# Design review: a minibinder against a RelE/ParE family toxin

The target is a type II toxin-antitoxin system RelE/ParE family toxin from the DPANN group.

Target sequence: MKLEELKKIVKEKIENLEFVPYFSSKFEQRPYLTKELVKFSLKDFDNYLGFQKHFVKGTSRFRIGIKLSGKYVLVVVLEIEKEHLNIVTAWKTSRKWQKAIQK

Starting binder sequence: SEREEEFLRAARELVEAVRRGRRREFDRLGRRVLRAARRAGVPLEQVKSVLVLMGLDEREFDRRFGKLQ

Predicted structure:
Amino acid sequence: MKLEELKKIVKEKIENLEFVPYFSSKFEQRPYLTKELVKFSLKDFDNYLGFQKHFVKGTSRFRIGIKLSGKYVLVVVLEIEKEHLNIVTAWKTSRKWQKAIQK
Amino acid sequence: SEREEEFLRAARELVEAVRRGRRREFDRLGRRVLRAARRAGVPLEQVKSVLVLMGLDEREFDRRFGKLQ
């Protein structure tokens, strides 16, 4: 799968986001990282840096790196479902992880 | 949406200017962020969340954006 194909899928389903139950306690410890901000960042298609695909229990998870600024990247982990996107987790990281995401 | 994209661009420009130490541009760029946020329907608490996530210091936001309202 190419990055542009992933962007197309996200664009088609971006209005149908679901977040996993107990959307992690680390989000509660990082009040600036809200569900709304995750959605804003996912819609910022020109700043997608790359992704990694992983299999968990027969389901594909996509770890997507999205540029926030010159210093920071938001990493979003999601599953693509038939009619929605399931947001598993997200966190902020440095440019160091940018290269690991860009394949 | 196009207005949300304009807000994000304005936000990045402000954060980048602050990172480079361009303090004299803060008022101009801050007003631009607020204008773009208003046009995009982004409430002030969300503007703060975006800017802080991008790298703006939270105390700097509180100090400087209070003056721009």

Every structure and outcome described here comes from a structure prediction model, and no binding has been measured.

## Round 1: E4R and L8Y

The binder takes two changes in helix 1, E4R and L8Y. The starting design has no reliable placement on the target, so neither old residue has assignable contacts. The result is a large predicted gain, and this design becomes the running best.

Binder R4 now rests against target E36, while Y8 lies across target E36, L37 and F40. The aromatic ring plausibly covers this partly hydrophobic helix face better than leucine, though the round does not separate the two changes.

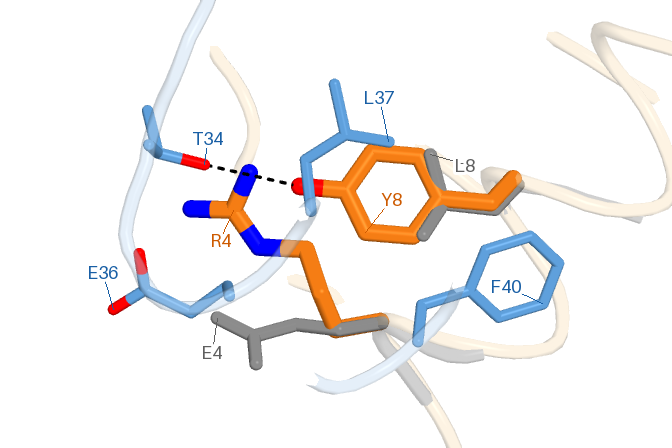
L8Y and E4R beside target T34, E36, L37 and F40, with the old binder overlaid on the new pose, old side chains gray, new ones orange and target residues blue. These views use one predicted model apiece and draw its polar contacts as dashes; the description keeps to bonds found in a majority of the models.

## Round 2: Y8L, S49W and G55M

Y8L removes the ring from target E36, L37 and F40. S49W, in helix 3, replaces a serine that grazes target Y32, and G55M replaces a loop glycine just reaching target Y72. Together they bring a large predicted loss and are dropped.

The binder can no longer be placed with confidence. Losing the tyrosine is a likely contributor, but the two bulkier residues may also interfere.

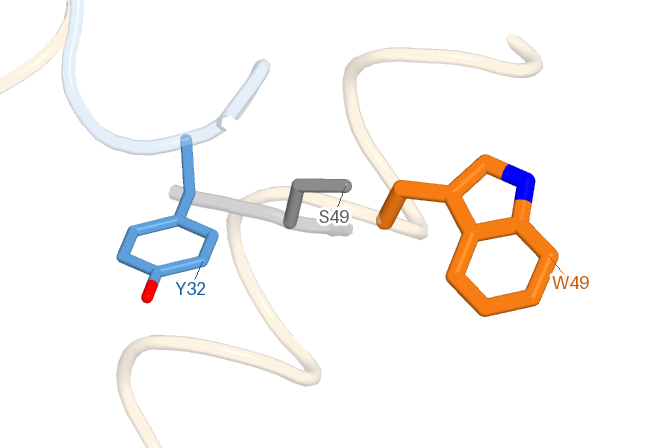
S49W near target Y32, with the variant overlaid on the earlier pose.

## Round 3: R12L

Binder R12, in helix 1, lies against target F40, forms a salt bridge with D44 and hydrogen bonds to the backbone of L68. R12L is predicted to destabilize the complex greatly, so arginine stays.

No dependable pose remains. Leucine is hydrophobic enough for F40 but can make neither polar interaction, which suggests that the charged tip of arginine matters.

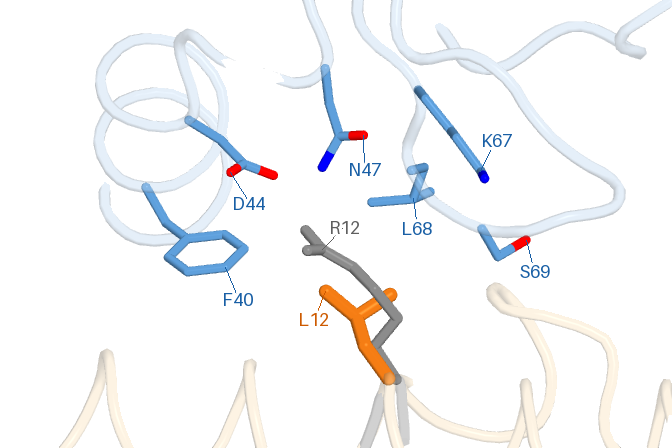
R12L overlaid on the earlier pose, near target F40, D44 and L68.

## Round 4: M54A

M54A shortens a helix 3 residue whose backbone hydrogen bonds to target S69. A large predicted loss follows, and methionine is retained.

The variant has no convincing placement. The contacts do not explain this, since alanine has the same backbone; the larger side chain may support local packing.

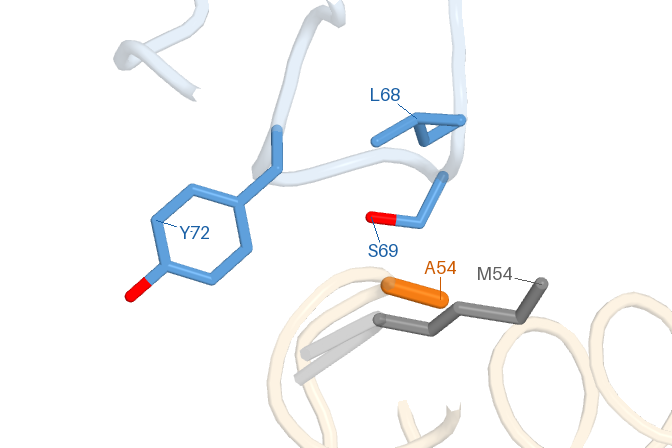
M54A beside target L68, S69 and Y72.

## Round 5: R4F, R9A and L53E

R4F and R9A replace helix 1 arginines that touch target E36 and F40, respectively. L53E puts an acid in helix 3, where leucine nestles among target Y32, L68 and K92. The combination is predicted to destabilize the complex severely and is discarded.

The pose is too uncertain to assign contacts. A charge among largely nonpolar neighbors could be costly even with K92 nearby, although any of the changes could be responsible.

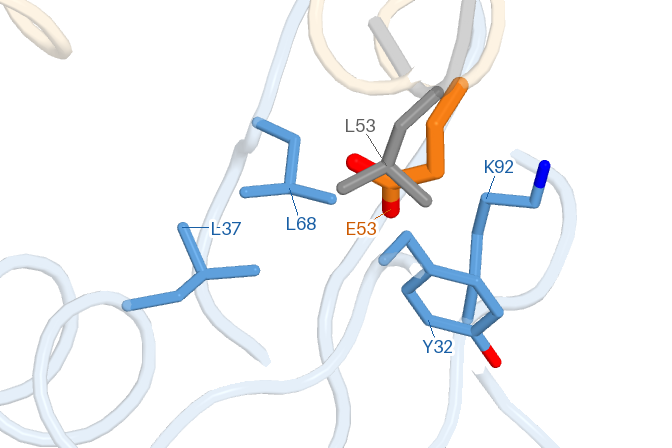
L53E among target Y32, L37, L68 and K92.

## Round 6: R12G

R12G removes the binder side chain that reaches target F40, D44 and the L68 backbone. The predicted loss is large, and the running best stands.

As with leucine, no trustworthy pose emerges. Glycine may also loosen helix 1, but the explanation common to both replacements is the loss of arginine's reach and polar interactions.

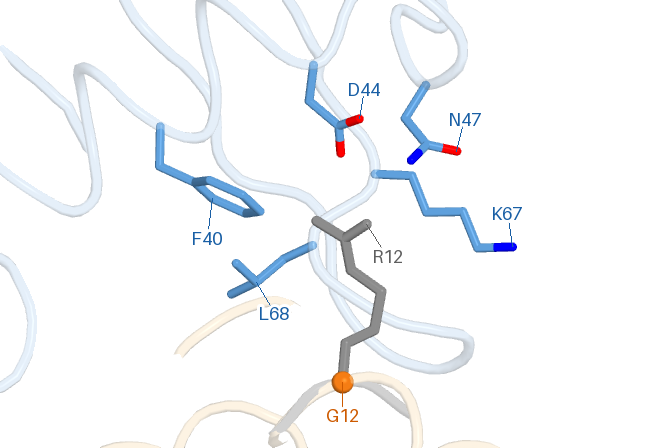
R12G overlaid on the earlier pose, near target F40, D44 and L68.

## Round 7: Y8M

Y8M puts a flexible side chain in place of the binder ring covering target E36, L37 and F40. This is a predicted loss, so tyrosine is kept.

The binder shifts, bringing M8 against target F40 and D44, and R4 against target F40 and K43. Binder E5 loses its salt bridge to target K43 and approaches the like-charged target D46, while both E5 and R9 leave F40. Tyrosine appears to help set where helix 1 sits.

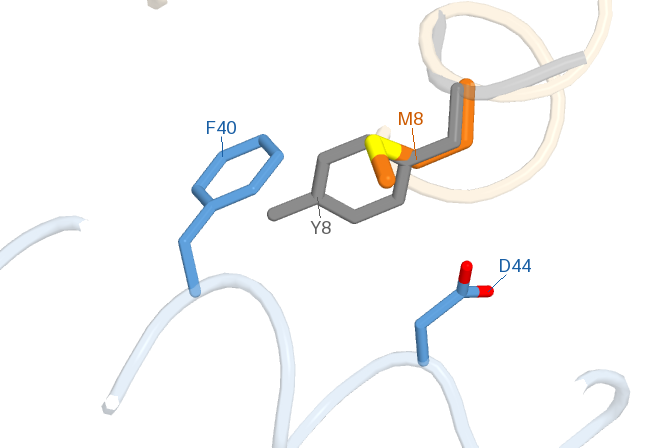
Y8M beside target F40 and D44, with the old binder overlaid on the new pose.

## Round 8: E5F

Binder E5, in helix 1, touches target F40 and K43 and forms a salt bridge with the latter. E5F is predicted to stabilize the complex and joins the running best.

F5 lies against target K39, F40 and K43, and binder R19 picks up a contact with target K71. Covering F40 and the hydrocarbon stems of the lysines seems to be worth more than the salt bridge.

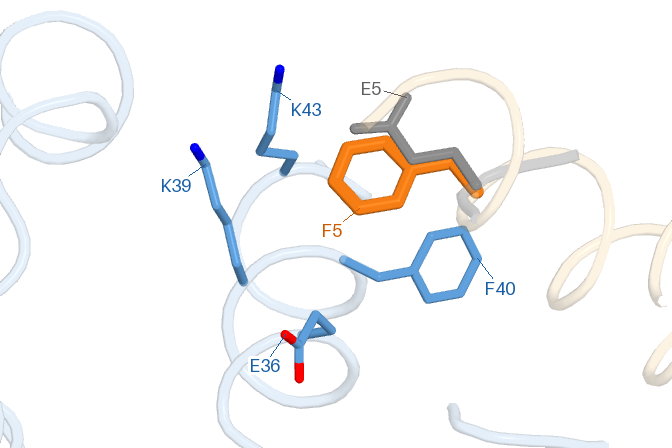
E5F beside target E36, K39, F40 and K43.

## Round 9: R4T

R4T puts a short, neutral residue where the binder's arginine leans on target E36. Predicted stability is essentially unchanged, and the running best keeps R4.

T4 only brushes E36, so close contact here appears dispensable. This also points to L8Y as the more important change in round 1.

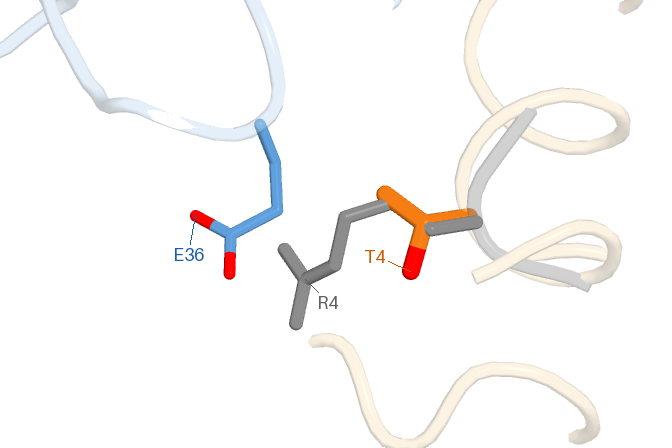
R4T beside target E36.

## Round 10: F5K and L53I

F5K replaces the binder ring on target K39, F40 and K43. L53I reshapes a residue that contacts target Y32, L37, L68 and K92, with a backbone hydrogen bond to K92. The pair gives a predicted loss and is set aside.

K5 scarcely reaches target F40, and binder R4 and Y8 lose their packing against target E36, with Y8 also leaving L37. I53 trades target L68 for L33 but keeps its other contacts. A positive charge beside the target's lysines may unsettle helix 1, though the isoleucine could also contribute.

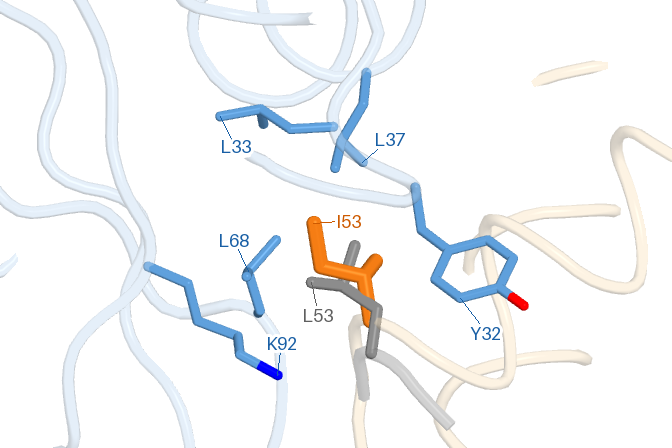
L53I among target Y32, L33, L37, L68 and K92.

## Round 11: R9M and R12H

R9M and R12H replace two binder arginines that touch target F40, with R12 also pairing with target D44. They are predicted to destabilize the complex sharply, and neither is carried forward.

No reliable placement is found. Histidine is shorter than arginine and mostly neutral, so it probably cannot sustain the salt bridge. That fits the other replacements of R12, although the share due to R9M is unknown.

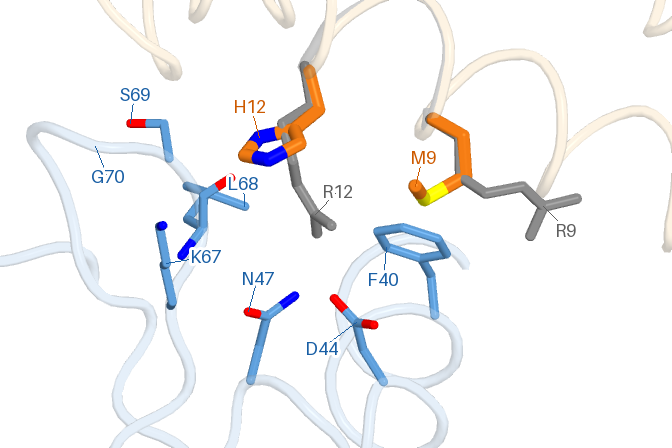
R12H and R9M overlaid on the earlier pose, near target F40, D44 and L68.

## Round 12: E16H and L53Q

E16H alters a helix 1 residue that touches target S69 and hydrogen bonds to the G70 backbone. L53Q puts a polar amide among target Y32, L37, L68 and K92. The outcome is a predicted loss, leaving the running best as it is.

H16 only skims target K67 and G70. Q53 keeps the backbone bond to target K92 but packs against F27 in place of leucine's partners. New polar bonds from binder R4 and Y8 to target E36 do not compensate. Lost hydrophobic packing at position 53 is a plausible cause, but it is not isolated.

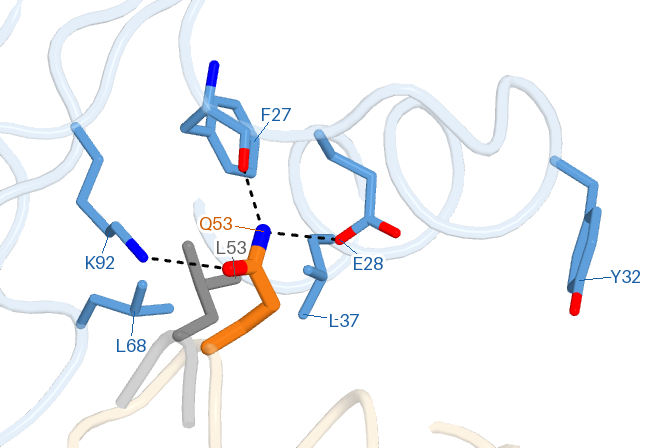
L53Q among target F27, Y32, L37, L68 and K92.

## Round 13: R9V

R9V places a short, branched side chain where the binder's arginine runs alongside target F40. It is predicted to destabilize the complex, so R9 remains.

V9 makes only glancing contact with F40, and binder F5 loses target K39. Arginine's length probably helps enclose F40, and valine is also less suited to a helix.

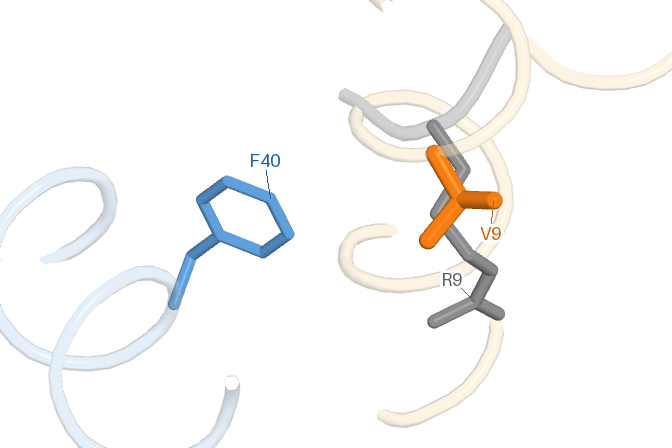
R9V beside target F40.

## Round 14: E16R, S49I and M54F

E16R reverses the charge of the binder residue contacting target S69 and G70. In helix 3, S49I replaces the serine at the edge of target Y32, and M54F replaces the methionine whose backbone bonds to target S69. A large predicted gain makes this the running best, with all three changes kept.

I49 sits against target P31 and Y32, and F54 against target L68, while R16 has no persistent target contact. Binder L53 leaves target Y32 but gains Y72 and a backbone hydrogen bond to S69. Binder R19 loses target G70 and K71. Added hydrophobic packing from helix 3 is the likely benefit, though no single change can be credited.

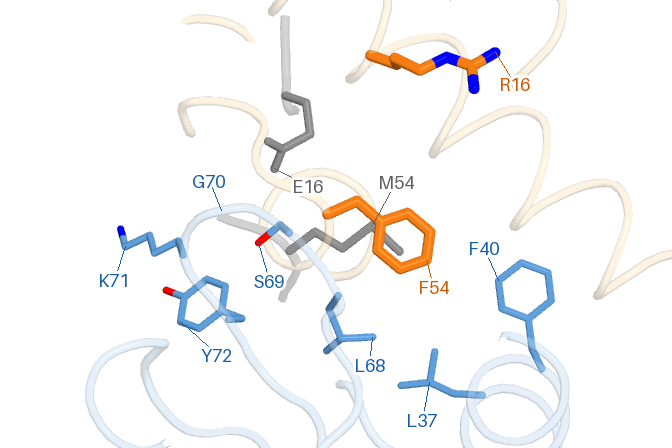
M54F and E16R near target L37, F40 and the stretch from L68 to Y72.

## Round 15: F5W

In the running best, binder F5 contacts target E36, K39 and F40. Enlarging the ring with F5W produces a large predicted loss, and phenylalanine stays.

W5 touches target K39, F40 and K43. Elsewhere, binder R9 loses target F40 and binder F54 loses target L68. The bulkier ring may displace the binder enough to disturb both contacting helices.

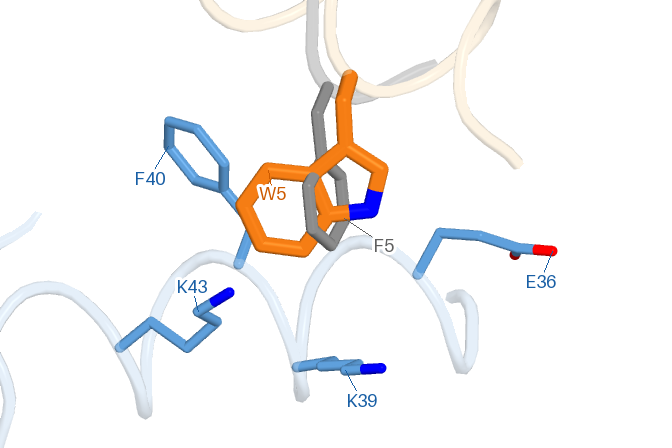
F5W beside target E36, K39, F40 and K43.

## Round 16: F5Y, Y8H and Q46K

F5Y adds a hydroxyl to the binder ring on target E36, K39 and F40. Y8H replaces a tyrosine that covers target E36, L37 and F40 and hydrogen bonds to T34 and the L37 backbone. Q46K alters a helix 3 residue bonded to the backbone of target P31. The set is predicted to destabilize the complex greatly and is not adopted.

Y5 contacts target F40 and K43, H8 keeps tyrosine's packing partners without its hydrogen bonds, and K46 retains the P31 bond. Target F40 loses binder R9 but gains F54. The missing hydrogen bonds and altered fit at position 5 may both matter.

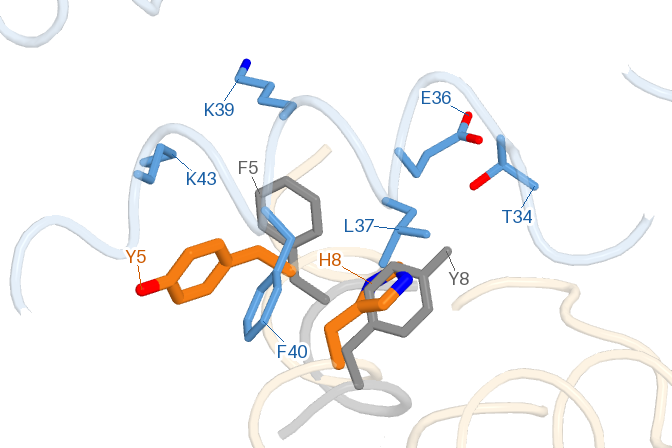
Y8H and F5Y near target T34, E36, L37, K39, F40 and K43.

## The overall best design

The best design comes from round 14 and carries E4R, E5F, L8Y, E16R, S49I and M54F. It shows a large predicted gain over the start and a confidently modelled interface.

Final binder sequence: SERRFEFYRAARELVRAVRRGRRREFDRLGRRVLRAARRAGVPLEQVKIVLVLFGLDEREFDRRFGKLQ

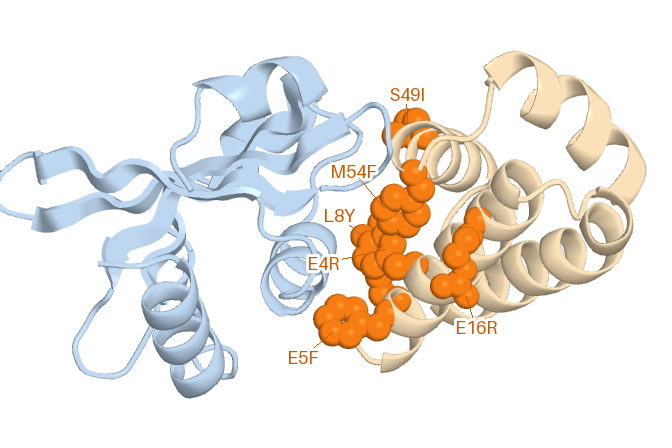
The whole final complex, with the target pale blue, the binder pale orange and side chains that differ from the start as orange spheres.

## What this target wants from a binder

The predictions favor a helix 1 that surrounds target F40. They prefer phenylalanine at binder position 5, a tyrosine at 8 that both packs and hydrogen bonds, a long side chain such as arginine at 9, and arginine at 12 to pair with target D44. Position 4 is more forgiving, accepting threonine as well as arginine.

On helix 3, they favor hydrophobic residues: I49 against target P31 and Y32, L53 against target L68, Y72 and K92, and F54 against target L68. Support for these particular residues comes from combined changes. Binder Q46 adds a hydrogen bond to the target P31 backbone.

Single changes argue against leucine or glycine at binder position 12, tryptophan at 5, methionine at 8, valine at 9 and alanine at 54. Combined changes warn, less firmly, against lysine or tyrosine at 5, histidine at 8 or 12, and polar or beta-branched residues at 53.